The target is a DUF2007 domain-containing protein from an Acidimicrobiia bacterium, and the sequence shown may be one domain of it. The site combines a patch of beta strands with neighboring loops and helices, and the binder is an antibody Fv.

Target: MSDDIVEIARYFNIIEGEVACAQLRAEGINAYLKTDNAGGVHPELNFTRGARLMVLAADEERATQIVEAE

Starting Fv, heavy chain (HC) then light chain (LC): VH: QVQLVQSGAEVKKPGASVKVSCKASGYNILKGGFHWVRQAPGQGLEWMGEIVPMLGAANYNEKFNTRVTMTRDTSTSTVYMELSSLRSEDTAVYYCVLDYYDDDDGISFYWGQGTTVTVSS VL: DIQLTQSPSFLSASVGDRVTITCSASTSINYVEWYQQKPGKAPKLLIYTTSNLQSGVPSRFSGSGSGTEFTLTISSLQPEDFATYYCHQYDNNPWTFGQGTKLEIK

Structure prediction before any mutation:
Amino acid sequence: MSDDIVEIARYFNIIEGEVACAQLRAEGINAYLKTDNAGGVHPELNFTRGARLMVLAADEERATQIVEAE
Amino acid sequence: QVQLVQSGAEVKKPGASVKVSCKASGYNILKGGFHWVRQAPGQGLEWMGEIVPMLGAANYNEKFNTRVTMTRDTSTSTVYMELSSLRSEDTAVYYCVLDYYDDDDGISFYWGQGTTVTVSS
Amino acid sequence: DIQLTQSPSFLSASVGDRVTITCSASTSINYVEWYQQKPGKAPKLLIYTTSNLQSGVPSRFSGSGSGTEFTLTISSLQPEDFATYYCHQYDNNPWTFGQGTKLEIK
Repeated sequence: MSDDIVEIARYFNIIEGEVACAQLRAEGINAYLKTDNAGGVHPELNFTRGARLMVLAADEERATQIVEAE
Repeated sequence: QVQLVQSGAEVKKPGASVKVSCKASGYNILKGGFHWVRQAPGQGLEWMGEIVPMLGAANYNEKFNTRVTMTRDTSTSTVYMELSSLRSEDTAVYYCVLDYYDDDDGISFYWGQGTTVTVSS
Repeated sequence: DIQLTQSPSFLSASVGDRVTITCSASTSINYVEWYQQKPGKAPKLLIYTTSNLQSGVPSRFSGSGSGTEFTLTISSLQPEDFATYYCHQYDNNPWTFGQGTKLEIK
């Protein structure tokens, strides 16, 4: 089985995830930020999962280099 | 309010293909993930895979990887699941499920009404 | 694949009973969802992220657990609660569901 979508990073701060996602898109890489935390937008709630930065498998190496180089 | 409406029931012969549609209203499908889950008569629930419309790509359960294809049409807010080389054991109700995240409500799973596919010789 | 095993598979109970259904995962997971399904209907979400009650679901339903062991409890069974119940994990693909617990009238 070949998966077309891979997770390359995980952010506990959703704003950091949104910035990374926008950075990839600015470099021409399709990116999707998947949020797995129920109720995590309220300040009083514990943020226990985070946001997962997803890309196409074909972009994994390049996308990883972009987000890790910064 | 988010609503998922699936295409109608289908009767197919072994070896044929079926394509089930799932139209989302009240929701920008580029913001979410869509899953397909099936249930054979009297049986439990089986995940078939997911499509992420923003990426235009899908991950499939390996049991179906060579027979299932998921696509989307953003202009009609619709996702599709196509199952090929049908067998009698593919007789089931097929559900689309939206993996919905809302800043106020968190993660929620919205289910379509189901599409019955019957495969009979 | 993460296997979810429910116990019991079948349960016969009376209106007013306290019912507990367990879900055991083959490896540690973060959360389970609990669904109720009646014949001919799509599954209905009852409990999300292990212990949170979905909007519109009666408070007699509750969930708890962590790691590999999770429970759904109905504190005082009502006539409309006779259904099949499923636990569900989405931590890892593939999604997996428990085999179901059919709750019948005694």

Numbering runs sequentially along each chain, and residues without an HC or LC label belong to the target. All structures and binding effects here are computed estimates that only experiments could confirm. Each round is compared with the reference, the best design up to that point.

## Round 1: HC Glu50Gln and Asn59Arg

In CDR-H2, HC Glu50 forms a salt bridge with Lys34, while HC Asn59 lies against Asp3 and Ile5 and hydrogen-bonds to the Asp4 and Ile5 backbone. With both substituted, predicted binding is sharply reduced, and no reliable pose emerges. Losing the charge partner of Lys34 could be responsible, as could forcing a long arginine into a short backbone contact.

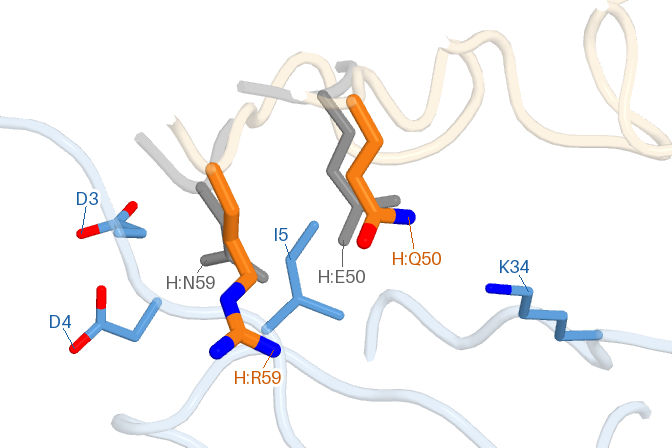
HC Glu50Gln and Asn59Arg near Asp3, Asp4, Ile5 and Lys34, with old side chains gray, new ones orange and target residues blue. Each close-up shows one of several predicted models, with close polar atoms joined by dashes; the description keeps to bonds found in a majority of the models.

## Round 2: HC Leu30Phe and Lys31Tyr

Both original CDR-H1 residues only graze Tyr32. The aromatic pair ranks lower, and the model cannot place the variant with confidence. Two rings may be too bulky here, though there are no dependable contacts to show it.

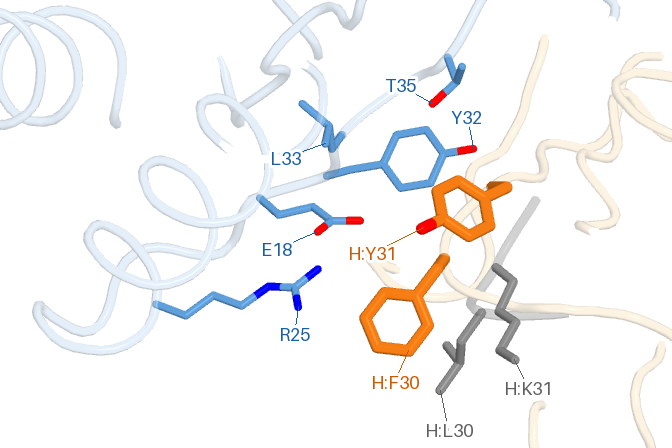
HC Leu30Phe and Lys31Tyr, overlaid on the reference pose, near Glu18, Arg25 and Tyr32.

## Round 3: HC Asp103Tyr and LC Tyr31Phe

HC Asp103 in CDR-H3 brushes Val41, while LC Tyr31 in CDR-L1 hydrogen-bonds to Thr48 and rests against Arg49. Predicted binding is essentially unchanged. HC Tyr103 reaches Ile14 and Pro43, and LC Phe31 lies against Thr48 and Arg49 without the hydrogen bond. Either both effects are small or they cancel.

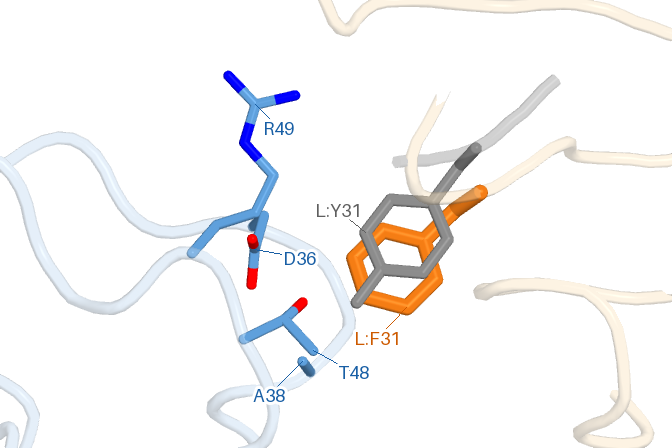
LC Tyr31Phe with Asp36, Ala38, Thr48 and Arg49.

## Round 4: HC Lys31Asp and Val52Ile

HC Lys31 sits at the edge of Tyr32, and HC Val52 in CDR-H2 packs against Ile5 and Tyr32. This pair outperforms the starting design in silico and becomes the reference.

HC Asp31 makes a backbone hydrogen bond to Tyr32, and HC Ile52 keeps both of valine's partners, while LC Tyr31 loses its packing on Arg49. An extra methyl may fill the hydrophobic patch better, or the aspartate may settle CDR-H1; the credit cannot be divided.

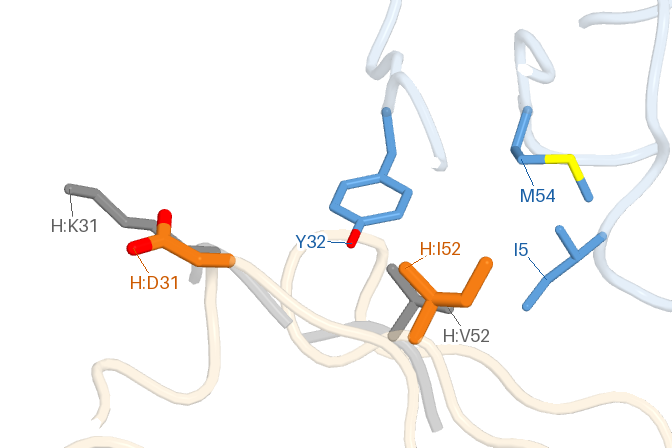
HC Lys31Asp and Val52Ile with Ile5, Tyr32 and Met54.

## Round 5: HC Gly33Ser and Asp99Gly

HC Gly33 in CDR-H1 is in marginal contact with Tyr32, and HC Asp99 in CDR-H3 forms another salt bridge with Lys34. The variant ranks level with the reference, which stays. The serine remains marginal, the glycine gives up the bridge, and HC Leu55 picks up Leu56. The aspartate's bridge seems worth little, unless the other changes offset its loss.

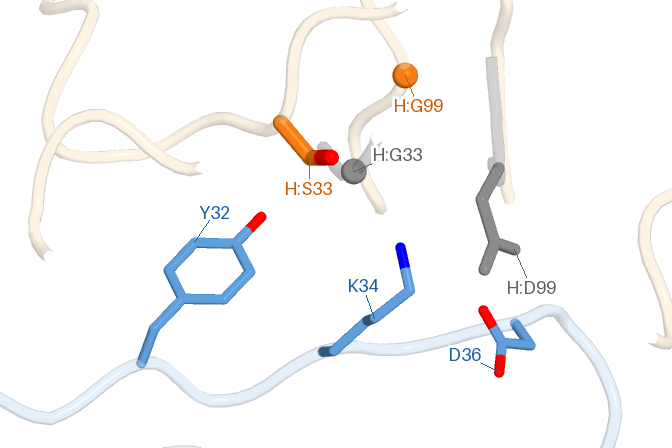
HC Gly33Ser and Asp99Gly with Tyr32, Lys34 and Asp36.

## Round 6: HC Ile52Gln

HC Ile52 lies on the strand residues Ile5 and Tyr32. Glutamine is computed to be strongly unfavorable, leaving no trustworthy pose. A polar amide probably pays to shed its water on this hydrophobic surface and finds no hydrogen-bond partner in return.

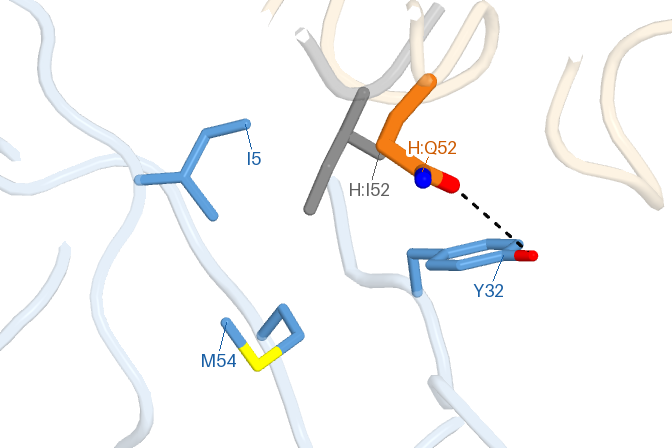
HC Ile52Gln with Ile5, Tyr32 and Met54.

## Round 7: HC Tyr100Phe and Asp103Asn

In CDR-H3, HC Tyr100 has no persistent target contact and HC Asp103 just reaches Val41. By the model, the variant is about as likely to bind as the reference. The new residues behave like the old, although HC Met54 slips off Tyr32. Neither the hydroxyl nor the charge appears to matter much.

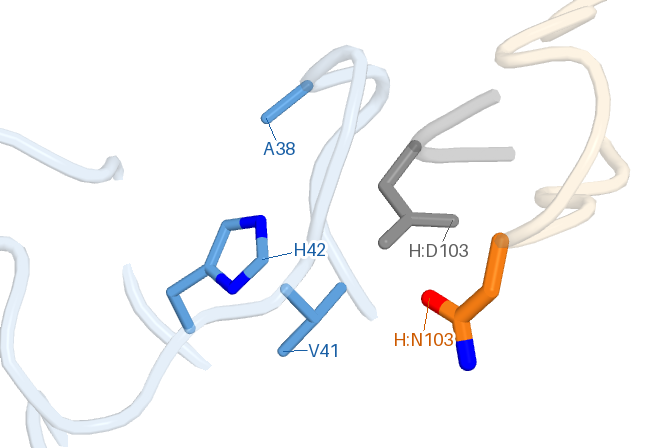
HC Asp103Asn with Ala38, Val41 and His42.

## Round 8: HC Leu55Ser

HC Leu55 in CDR-H2 nestles among Ile5, Asn30, Ala31, Tyr32, Met54 and Val55. With serine, the design ranks far lower and has no credible pose. A small polar side chain would leave this largely nonpolar hollow unfilled, which suggests that the leucine anchors the loop.

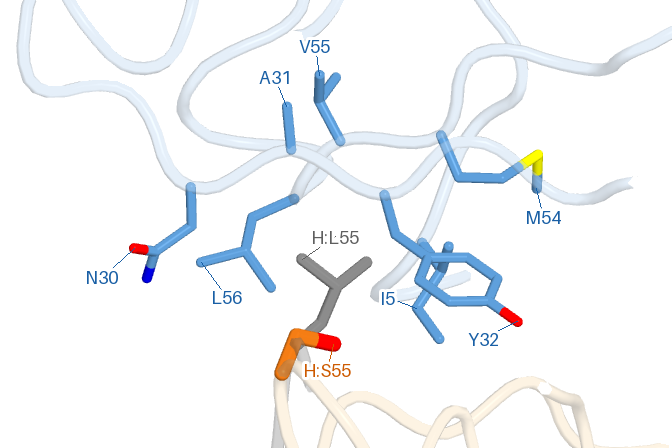
HC Leu55Ser, overlaid on the reference pose, with Ile5, Asn30, Ala31, Tyr32, Met54, Val55 and Leu56.

## Round 9: HC Asp99Glu

This substitution lengthens the CDR-H3 partner of Lys34 by one methylene. Predicted binding is improved, and HC Glu99 is carried forward.

The salt bridge persists, while HC Met54 leaves Tyr32 and HC Asp103 comes near the like-charged Glu18. Glutamate plausibly meets the lysine with better geometry. That would fit round 5, where the shorter aspartate could be removed at no apparent cost.

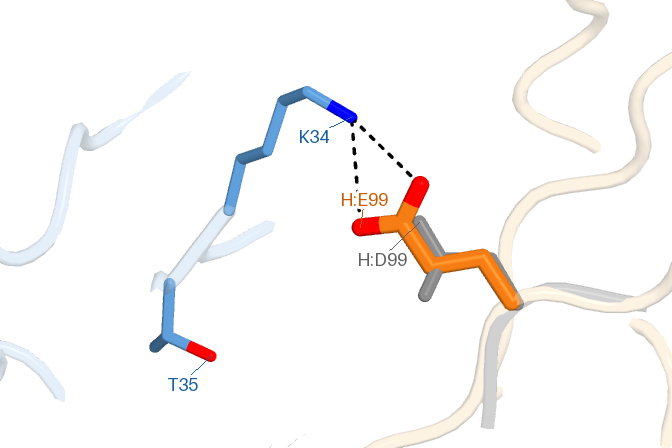
HC Asp99Glu with Lys34 and Thr35, the previous binder overlaid on the new pose.

## Round 10: LC Asp91Glu

LC Asp91 in CDR-L3 makes a backbone hydrogen bond with Arg49 in the current reference. The same lengthening is computed to be neutral here. Glutamate keeps the bond and adds packing on Arg49, but a bond involving backbone may gain little from extra side-chain reach.

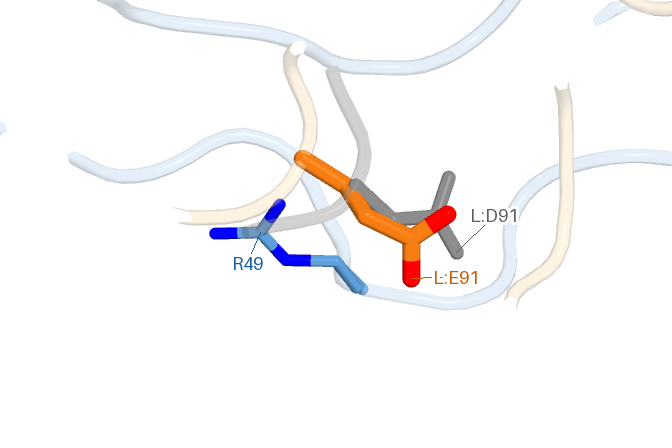
LC Asp91Glu beside Arg49.

## Round 11: HC Ile107Ser and LC Asn92Val

HC Ile107 in CDR-H3 covers Thr35, Asp36 and Asn37, with a backbone hydrogen bond to Asn37. LC Asn92 in CDR-L3 skims Arg49. The variant underperforms in silico.

The serine hardly reaches Asn37, and the valine makes no lasting contact. LC Tyr31 loses its packing on Ala38 and LC Thr49 on Asn37, though HC Met54 regains Tyr32. Lost cover over the Asn37 region is the likelier cause, but the substitutions are not tested apart.

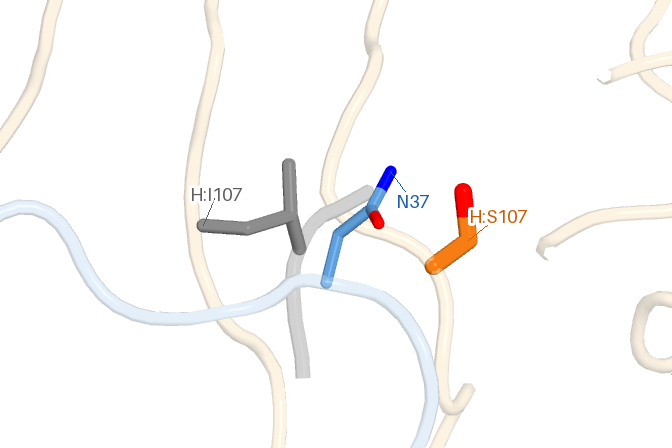
HC Ile107Ser beside Asn37, the reference binder overlaid on the variant's pose.

## Round 12: HC Ile107Val and LC Asn93Asp

HC Ile107 again starts on Thr35, Asp36 and Asn37, while LC Asn93 in CDR-L3 has no regular partner. The pair is computed to be favorable, and both substitutions enter the reference.

Valine gives up Thr35 but, unlike serine, preserves the remaining packing and the backbone bond to Asn37. LC Asp93 still makes no steady contact. A compact branched side chain may be enough at HC position 107, but the contacts do not explain the gain.

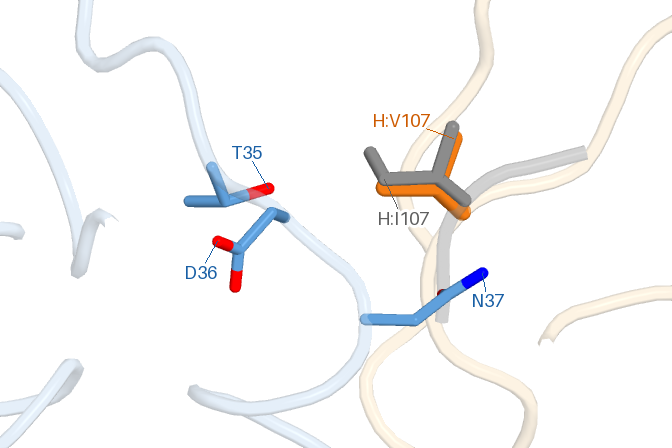
HC Ile107Val with Thr35, Asp36 and Asn37.

## Round 13: HC Asp103Tyr and LC Asn52Lys

HC Asp103 now sits close to the negative charge of Glu18, and LC Asn52 in CDR-L2 lightly touches His42. The ranking hardly moves. The tyrosine packs on Ile14 and the lysine finds no stable partner. HC Ile52 recovers contact with Ile5, while HC Val107 loses its packing on Asn37, so small gains and losses may balance.

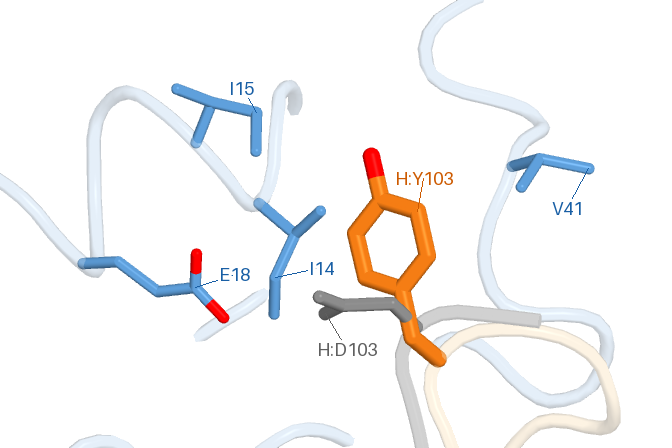
HC Asp103Tyr with Ile14, Ile15, Glu18 and Val41.

## Round 14: HC Asp103Tyr

The aspartate near Glu18 is now replaced on its own. Predicted binding is again about the same. This time the ring only grazes Ile15 and Gly40, while HC Ile52 gains Ile5 and LC Asn30 gains Thr48. The tyrosine's shifting partners suggest that it has no defined pocket, and any repulsion from Glu18 seems mild.

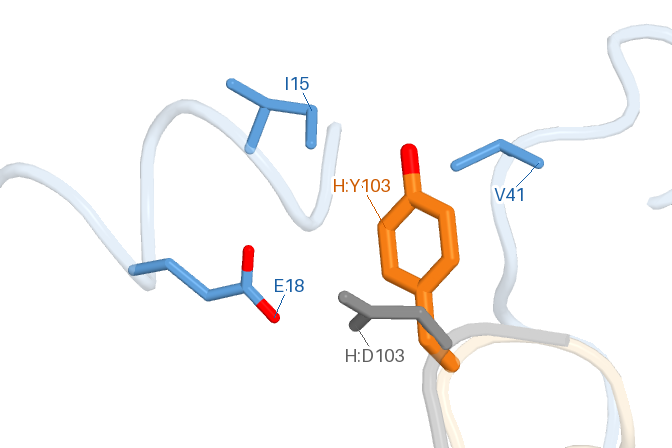
HC Asp103Tyr with Ile15, Glu18 and Val41.

## Round 15: HC Gly32Val and Ile52Val

HC Gly32 in CDR-H1 borders Tyr32, and HC Ile52 packs against the same ring. By the model, this variant is less likely to bind. HC Val32 stays peripheral and HC Val52 contacts Ile5 and Tyr32, so the contacts reveal no obvious loss. Valine may strain a backbone suited to glycine, or the reversal at HC position 52 may undo part of the round 4 gain.

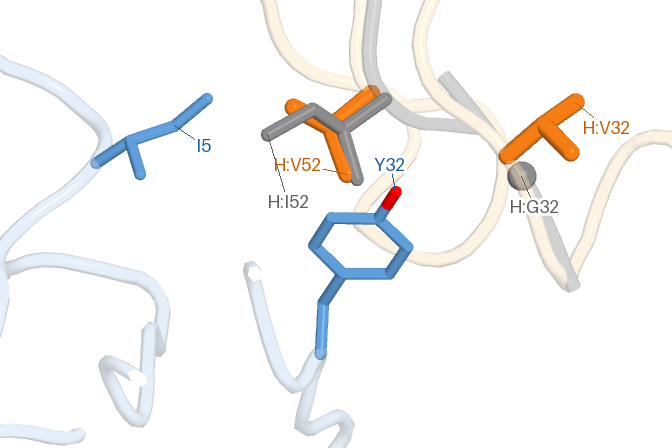
HC Gly32Val and Ile52Val with Ile5 and Tyr32.

## Round 16: HC Ala57Leu and Asp105Pro

HC Ala57 in CDR-H2 rests on Ile5, and HC Asp105 in CDR-H3 makes a glancing contact with Asn37. The design ranks far below the reference.

Yet the leucine spreads over Asp3, Asp4, Ile5 and Leu56, the proline brushes Asn37 and Val41, and LC Asn30 gains packing and a hydrogen bond with Thr48. Added contact evidently need not help: the leucine may crowd the target's acidic N-terminal segment, or the proline may distort CDR-H3.

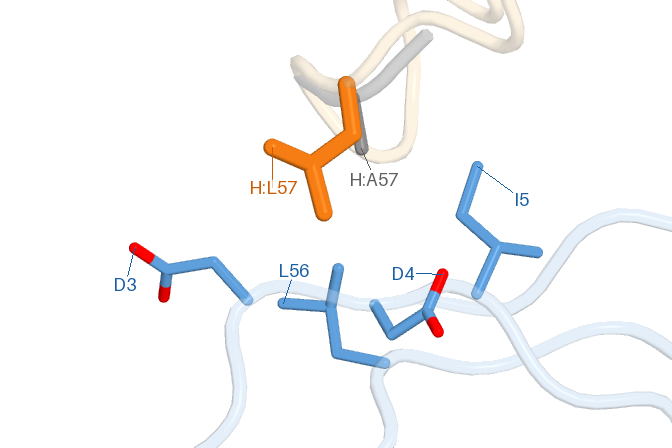
HC Ala57Leu with Asp3, Asp4, Ile5 and Leu56.

## Round 17: HC Glu50Asp and Leu55Thr

HC Glu50 pairs with Lys34, and HC Leu55 fills its hollow between Ile5, Tyr32 and their neighbors, now including Leu56. Shortening both greatly reduces predicted binding, and the pose becomes uncertain. Threonine probably underfills the hollow as serine would, which could suffice to explain the result. Aspartate may also fall short of Lys34.

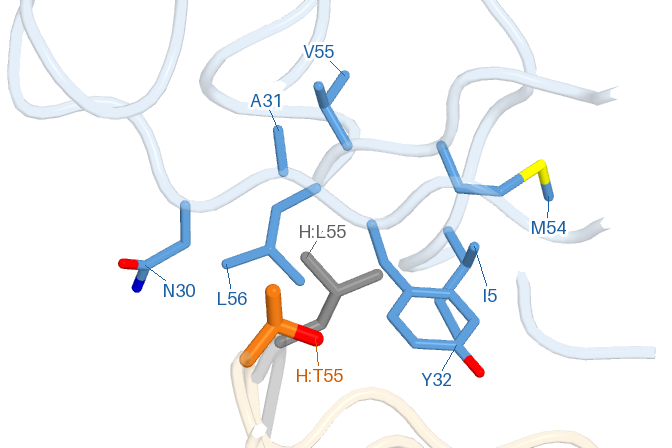
HC Leu55Thr, overlaid on the reference pose, with Ile5, Asn30, Ala31, Tyr32, Met54, Val55 and Leu56.

## The resulting design

The best design is that of round 12, carrying HC Lys31Asp, Val52Ile, Asp99Glu and Ile107Val together with LC Asn93Asp. It ranks far higher than the starting Fv, and its predicted interface is moderately confident.

Final Fv: VH: QVQLVQSGAEVKKPGASVKVSCKASGYNILDGGFHWVRQAPGQGLEWMGEIIPMLGAANYNEKFNTRVTMTRDTSTSTVYMELSSLRSEDTAVYYCVLEYYDDDDGVSFYWGQGTTVTVSS VL: DIQLTQSPSFLSASVGDRVTITCSASTSINYVEWYQQKPGKAPKLLIYTTSNLQSGVPSRFSGSGSGTEFTLTISSLQPEDFATYYCHQYDNDPWTFGQGTKLEIK

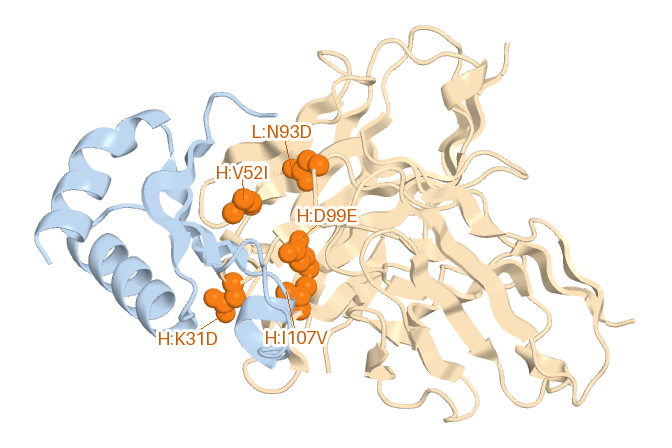
The final complex, with the target pale blue, the binder pale orange and side chains that differ from the start as orange spheres.

The predictions favor, above all, a hydrophobic CDR-H2 against the strand surface around Ile5 and Tyr32, with leucine at HC position 55 and a branched aliphatic residue, probably best isoleucine, at 52. Beside that patch, they favor glutamates at HC positions 50 and 99 to meet Lys34. The extra length at 99 is supported by a single substitution, whereas HC Glu50 is only ever changed alongside another residue.

At Asp36 and Asn37, the preferred designs have valine or isoleucine at HC position 107. In the final model, LC Thr49 and LC Tyr90 also hydrogen-bond to Asn37, though neither is tested. Opposite Arg49, either acidic residue serves at LC position 91, and HC position 103 accepts aspartate, asparagine or tyrosine with little computed effect.

The clearest thing to avoid is a polar side chain at HC position 52 or 55. On the weaker evidence of paired substitutions, the predictions also disfavor disturbing HC Glu50 or Asn59, adding bulk at HC positions 30 to 32 or 57, and placing proline at HC 105 or serine at HC 107.